Interviewer: The target is bacterial 2-hydroxymuconate tautomerase, with this sequence: MPVITLEITPLTMKQKKELVEQISDIAARITDIPKSGFYVYIKENSTENIGVGGKLVNELAPHNALKILEIQREK

The starting minibinder is: SIDYYLDIDVDIDEDNGKLILDLIEPDFDNPILRFFVNSPGASSKDLWRFAIELLKTIGKIFAKEIYEEGNYLYIIFEVDGDDYLATFNKDDHN

Predicted starting complex, target first:
Amino acid sequence: MPVITLEITPLTMKQKKELVEQISDIAARITDIPKSGFYVYIKENSTENIGVGGKLVNELAPHNALKILEIQREK
Amino acid sequence: SIDYYLDIDVDIDEDNGKLILDLIEPDFDNPILRFFVNSPGASSKDLWRFAIELLKTIGKIFAKEIYEEGNYLYIIFEVDGDDYLATFNKDDHN
Repeated sequence: MPVITLEITPLTMKQKKELVEQISDIAARITDIPKSGFYVYIKENSTENIGVGGKLVNELAPHNALKILEIQREK
Repeated sequence: SIDYYLDIDVDIDEDNGKLILDLIEPDFDNPILRFFVNSPGASSKDLWRFAIELLKTIGKIFAKEIYEEGNYLYIIFEVDGDDYLATFNKDDHN
């Protein structure tokens, strides 16, 4: 059974619902497998759970591009 | 007007039907997001199309702006008033 996994920073429920719908639609269209044949996993890691260069990402926050996904125009 | 750049990396293992798609902040070599696709029997062509469509979906949900010009997909994210540009060459597979 095909599996799609997304590792990403924490998301809103609205964002997760939209991602699952869109990813499933894409997968079905490209593979000709029905949507019911796919698993979509969202693995959220907060910046306190990600290390870069021996430091947690939440300690690097001022210019941290990981904030890109935490900010969206219609929260 | 672009303050920073992001990298997009695509790795396709056609024999095993696997795709890894990363959006990377290069100053820290840190993936902002990572897709793993495991779709046995999928062709390299299908997995490449998958990567393009996944990037477009990320652009739709998170980007300030997404557009295509020639062979390239351009995705602009805004964080705290700074613009980050990711570019992807849609014809750079294989």

Every structure and binding outcome here is computed, not measured.

The first trial is L6Y. The binder's Leu6 only grazes target Ala65 and Ile68. How does tyrosine fare?

Designer: It ranks far worse, and the binder can no longer be placed reliably on the target. The ring may be too bulky for this spot on the binder's first strand. The starting design remains the incumbent, the best so far and the basis for the next trial.

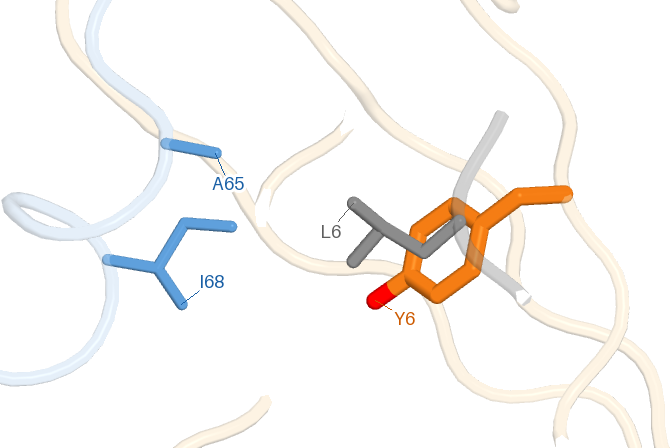
L6Y is laid onto the starting pose near target Ala65 and Ile68, with the old side chain gray, the new one orange and target residues blue. Throughout, dashed lines are the polar contacts of just the one model drawn; the discussion ignores those that don't recur across predictions.

Interviewer: On the binder's helix, Ile61 rests against target Glu18 and Leu19. What does I61R do?

Designer: The ranking hardly moves, so Ile61 stays. Arginine forms a salt bridge with Glu18 and reaches target Gln15, but leaves Leu19. The charge pairing may simply offset the lost hydrophobic contact.

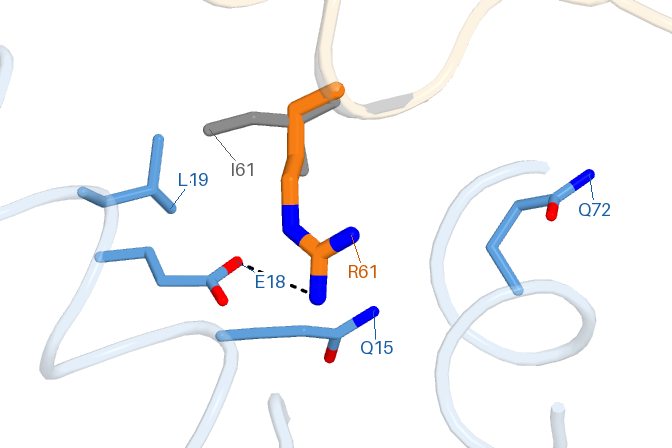
I61R is shown with target Gln15, Glu18, Leu19 and Gln72.

Interviewer: Ser39, on the binder's third strand, brushes target Pro2 and Thr31. What about S39I?

Designer: The modelled interface improves, and this becomes the incumbent. Isoleucine settles against Pro2, Thr31 and also target Phe38. This largely nonpolar patch probably suits a branched hydrocarbon better than a small hydroxyl group.

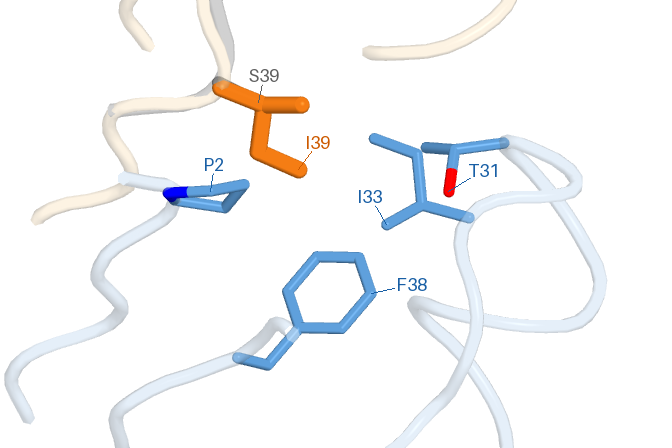
S39I appears among target Pro2, Thr31, Ile33 and Phe38.

Interviewer: In I32M/F50R, the binder's strand residue Ile32 starts against target Ala65, Leu66 and Leu69, and its helix residue Phe50 against target Ile4, Ile26, Ala27 and Ile30. What happens?

Designer: The pair is expected to hurt badly and is dropped. No dependable bound arrangement emerges. Burying arginine's charge among nonpolar side chains is the likelier cause, though the methionine could contribute.

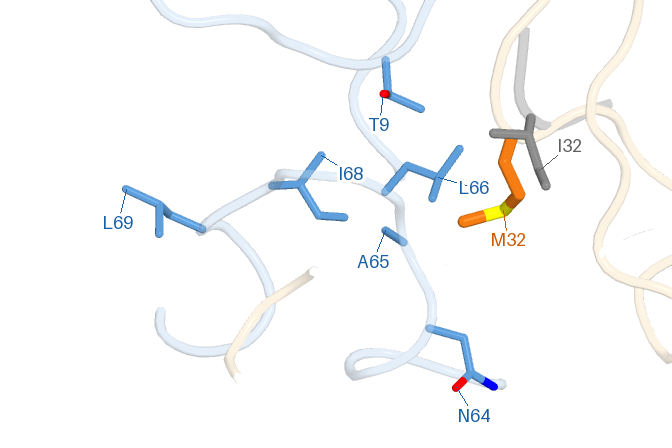
I32M is drawn with target residues including Ala65, Leu66, Ile68 and Leu69.

Interviewer: Binder Leu33 touches target Leu6 and Ile8, while binder Ile39 meets target Pro2, Thr31 and Phe38. How does L33Y/I39Y compare?

Designer: The modelled interface deteriorates sharply, so the incumbent stands. Tyr33 touches target Ile8 and Leu69 but loses Leu6, and Tyr39 trades Phe38 for target Ile33. Large rings with polar tips may fit these sites poorly, but neither replacement can be singled out.

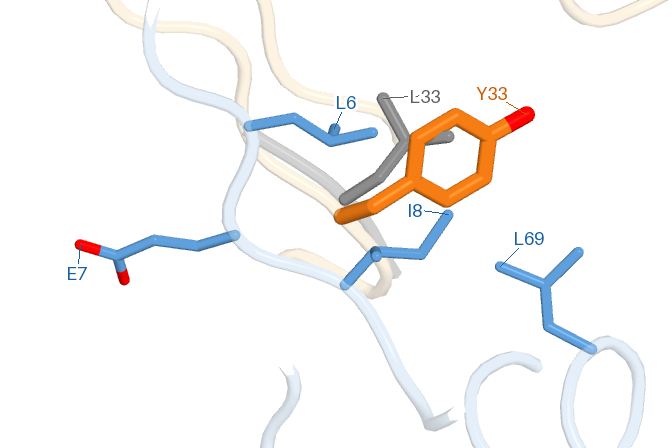
L33Y is shown beside target Leu6, Glu7, Ile8 and Leu69.

Interviewer: And L33F/R34M? Binder Leu33 lies on target Leu6 and Ile8, and its neighbor Arg34 makes a backbone hydrogen bond with target Glu7.

Designer: It ranks about level and is not kept. Phe33 holds the same partners, and Met34 retains the backbone bond while leaning on Glu7. A ring is thus tolerated at 33, suggesting that the previous loss involves tyrosine's hydroxyl or the replacement at 39.

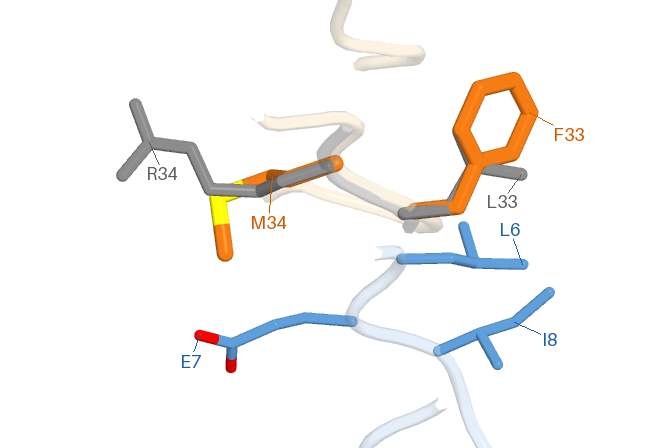
L33F/R34M is drawn with target Leu6, Glu7 and Ile8.

Interviewer: Binder Ile39 contacts target Pro2, Thr31 and Phe38, and binder Phe62 contacts target Ile8, Leu11, Leu69 and Gln72. What comes of I39V/F62L?

Designer: It is expected neither to help nor to hurt, and the incumbent stays. Val39 keeps only Thr31, and Leu62 touches target Gln15 instead. The contacts don't explain why losing so much packing costs so little.

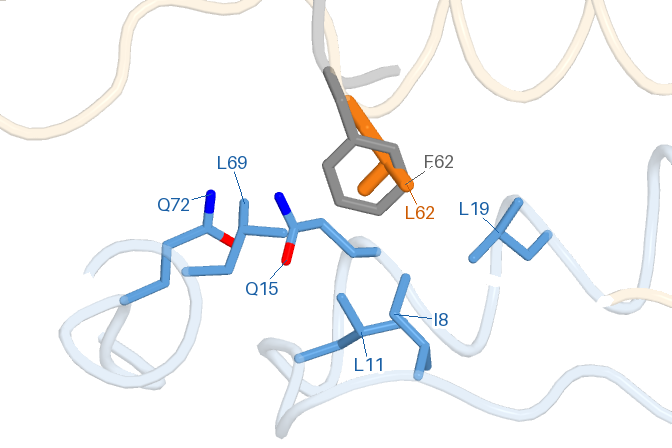
F62L appears with target Ile8, Leu11, Gln15, Leu19, Leu69 and Gln72.

Interviewer: Take N30S/I61L. Binder Asn30 sits against target Val52, and binder Ile61 against target Glu18 and Leu19.

Designer: The modelled interface is essentially unchanged, so neither is carried forward. Ser30 scarcely reaches Val52, suggesting that contact matters little, and Leu61 keeps both of isoleucine's partners.

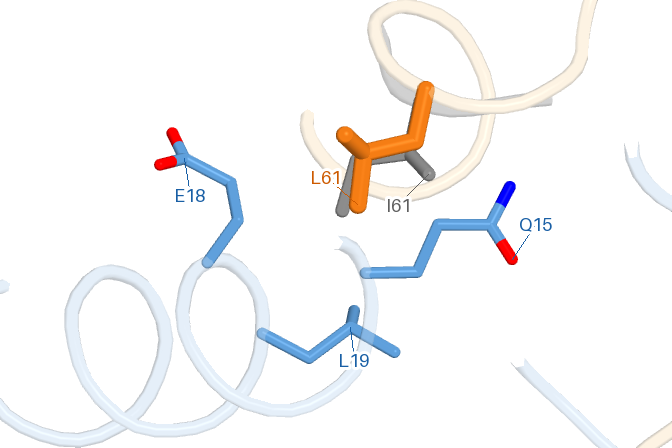
I61L is shown near target Gln15, Glu18 and Leu19.

Interviewer: What about N30I/F36T? Binder Asn30 touches target Val52, while binder Phe36 covers target Thr5 and Glu7 and bonds to the Thr5 backbone.

Designer: This ranks better and becomes the incumbent. The binder's new Ile30 reaches target Val57 and Leu60, while Thr36 keeps the backbone bond without the ring's packing. Isoleucine plausibly suits those nonpolar neighbors, and threonine generally favors strands, but the credit belongs to the pair.

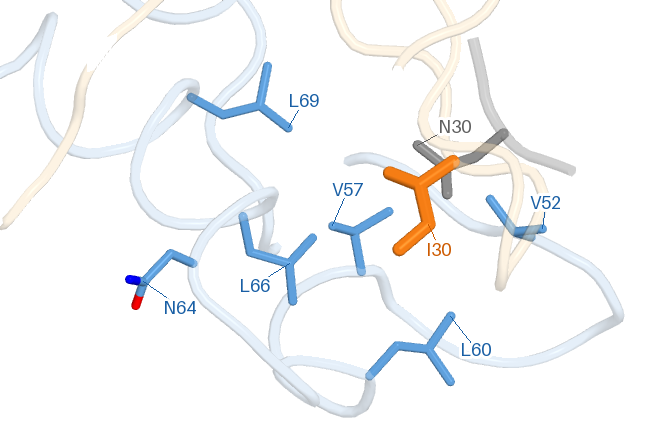
N30I is drawn with target residues including Val52, Val57 and Leu60.

Interviewer: Binder Ile61 still lies against target Glu18 and Leu19. How does I61M do?

Designer: It ranks about the same, and isoleucine stays. Methionine keeps both partners and adds target Gln15, with no evident benefit from the longer reach.

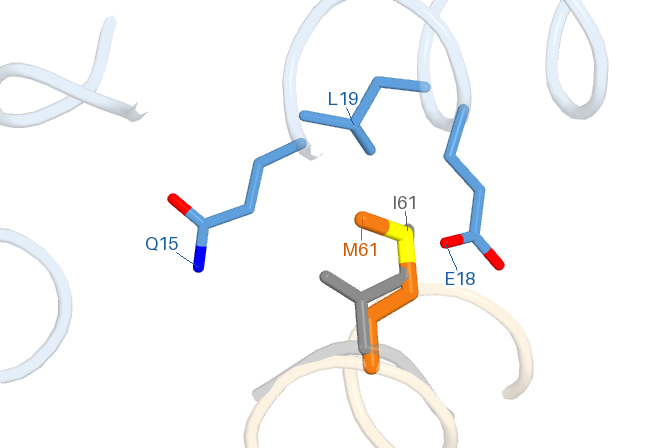
I61M appears beside target Gln15, Glu18 and Leu19.

Interviewer: T36Y/I61M pairs that replacement with one at binder Thr36, which has only its backbone bond to target Thr5. What follows?

Designer: The modelled interface holds steady, and so does the incumbent. Tyr36 restores packing with target Thr5 and Glu7, and Met61 again adds target Gln15. Backbone pairing seems to matter more at 36 than coverage by a ring.

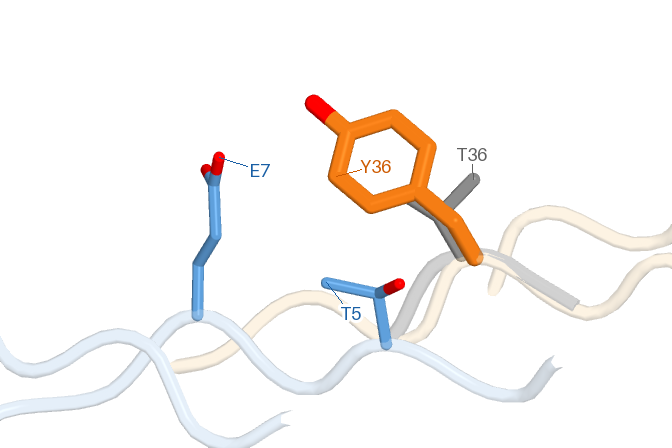
T36Y is shown with target Thr5 and Glu7.

Interviewer: The binder's loop residue Phe28 touches target Pro62, and its Asn38 pairs with the backbone of target Val3. What does F28L/N38D do?

Designer: Little effect is expected, and neither is kept. Leu28 shifts to target Leu66, while Asp38 preserves the bond to Val3, which requires only main-chain atoms.

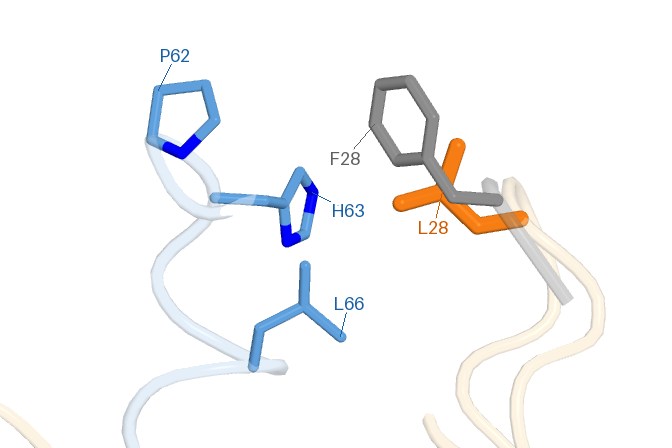
F28L is drawn near target Pro62, His63 and Leu66.

Interviewer: F50I/T57L alters the binder's helix. Phe50 contacts target Ile4, Ile26, Ala27 and Ile30, and Thr57 contacts target Gln22. What is the result?

Designer: The pair is expected to help, giving a new incumbent. Binder Ile50 keeps only target Ala27 and Ile30, but Leu57 spreads across target Leu19, Gln22, Ile23 and Ile26. Better coverage of that helix's hydrophobic face may be the reason, although no variant isolates Leu57.

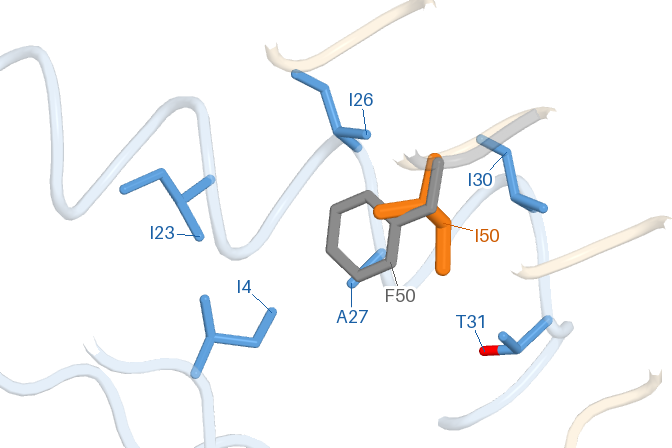
F50I appears among target Ile4, Ile23, Ile26, Ala27, Ile30 and Thr31.

Interviewer: Binder Asp46 leans on target Ile30, and binder Ala63, in a loop, just skims target Lys75. How does D46S/A63G rank?

Designer: Roughly level with the incumbent, which stays. Ser46 makes only a glancing contact with that isoleucine, and Gly63 has no lasting partner. Both positions look peripheral.

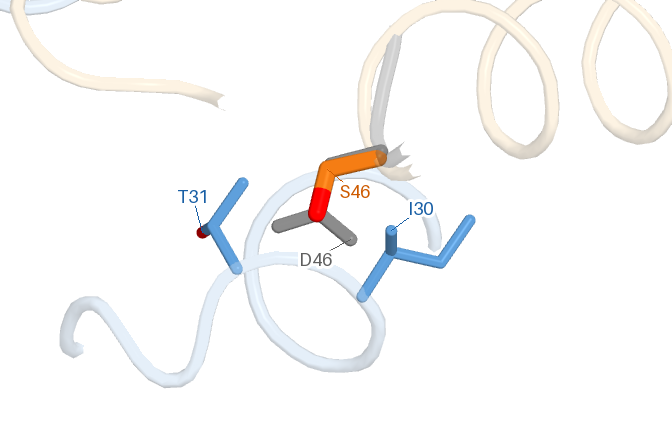
D46S is shown beside target Ile30 and Thr31.

Interviewer: And I50L/D82N? Binder Ile50 meets target Ala27 and Ile30, and binder Asp82 forms a salt bridge with target Lys67.

Designer: The modelled interface neither improves nor deteriorates appreciably, so the pair is set aside. Leu50 keeps the same partners, while Asn82 loses steady contact with the target. That salt bridge probably contributes little.

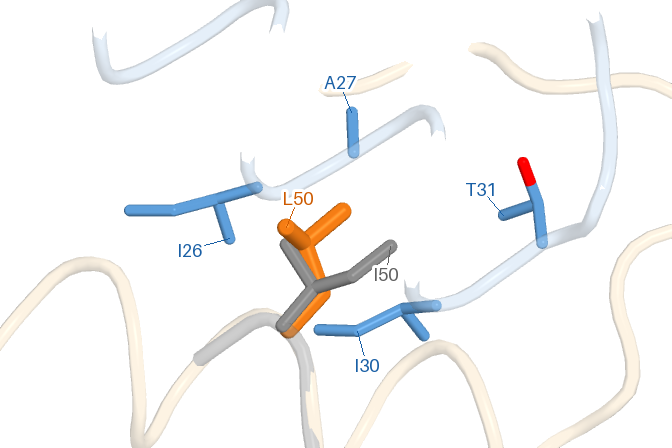
I50L is drawn with target Ile26, Ala27, Ile30 and Thr31.

Interviewer: Binder Asn38 has its backbone bond to target Val3. What about N38S?

Designer: The ranking is much the same, and Asn38 stays. Serine keeps the bond, as aspartate does, so the side chain appears secondary here.

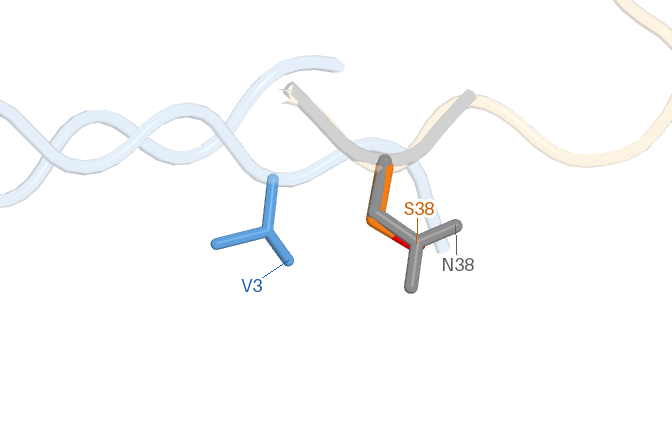
N38S appears next to target Val3.

Interviewer: Binder Leu6 now rests on target Ile68. How does L6V fare?

Designer: It is expected to make no real difference and is not adopted. Valine hardly reaches Ile68. Given the tyrosine result, this position seems to accept a smaller side chain more readily than a large, polar-tipped one.

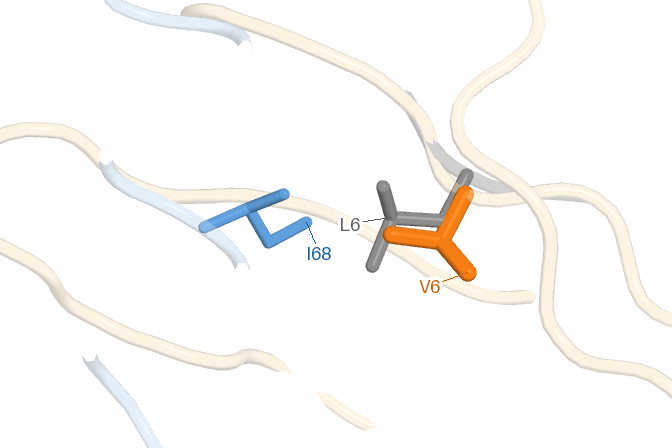
L6V is shown with target Ile68.

Interviewer: Which design is best overall?

Designer: The incumbent carrying N30I/F36T/S39I/F50I/T57L, which ranks far better than the start. Its sequence is: SIDYYLDIDVDIDEDNGKLILDLIEPDFDIPILRFTVNIPGASSKDLWRIAIELLKLIGKIFAKEIYEEGNYLYIIFEVDGDDYLATFNKDDHN

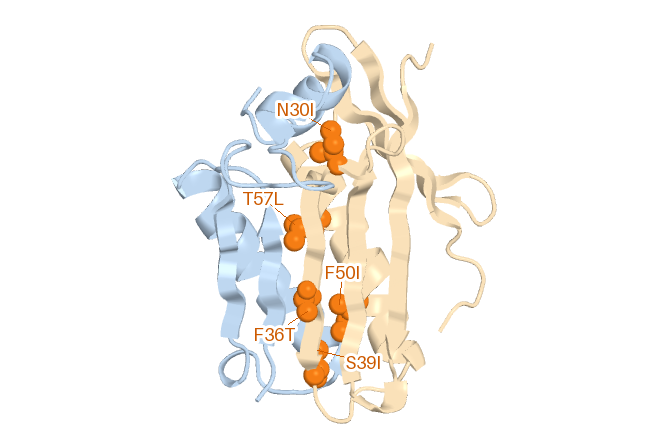
The whole final complex shows the target in pale blue and the binder in pale orange, with side chains that differ from the start as orange spheres.

Interviewer: What does this target want from a binder?

Designer: The predictions favor a binder strand whose residues 34, 36 and 38 pair through the backbone with target Glu7, Thr5 and Val3, with some freedom in their side chains. Alternating with them, nonpolar Leu33, Phe35 and Val37 cover target Ile8, Leu6 and Ile4. A branched hydrophobic residue at binder position 39, near target Thr31, is the one gain shown in isolation.

On the binder's helix, they favor isoleucine or leucine at 50 together with leucine at 57, facing the target helix from Leu19 to Ile30, while binder position 61 is permissive. Binder Ile30, favored together with Thr36, lies against target Ala65 and Leu69 in the final model, and binder Ile32, Val79 and Tyr84 gather around target Ile68.

They disfavor tyrosine at binder position 6 and the pairs I32M/F50R and L33Y/I39Y, which suggests keeping charges and bulky polar rings out of the nonpolar patches. Variants that add a salt bridge at binder position 61 or remove one at 82 show little change in predicted binding.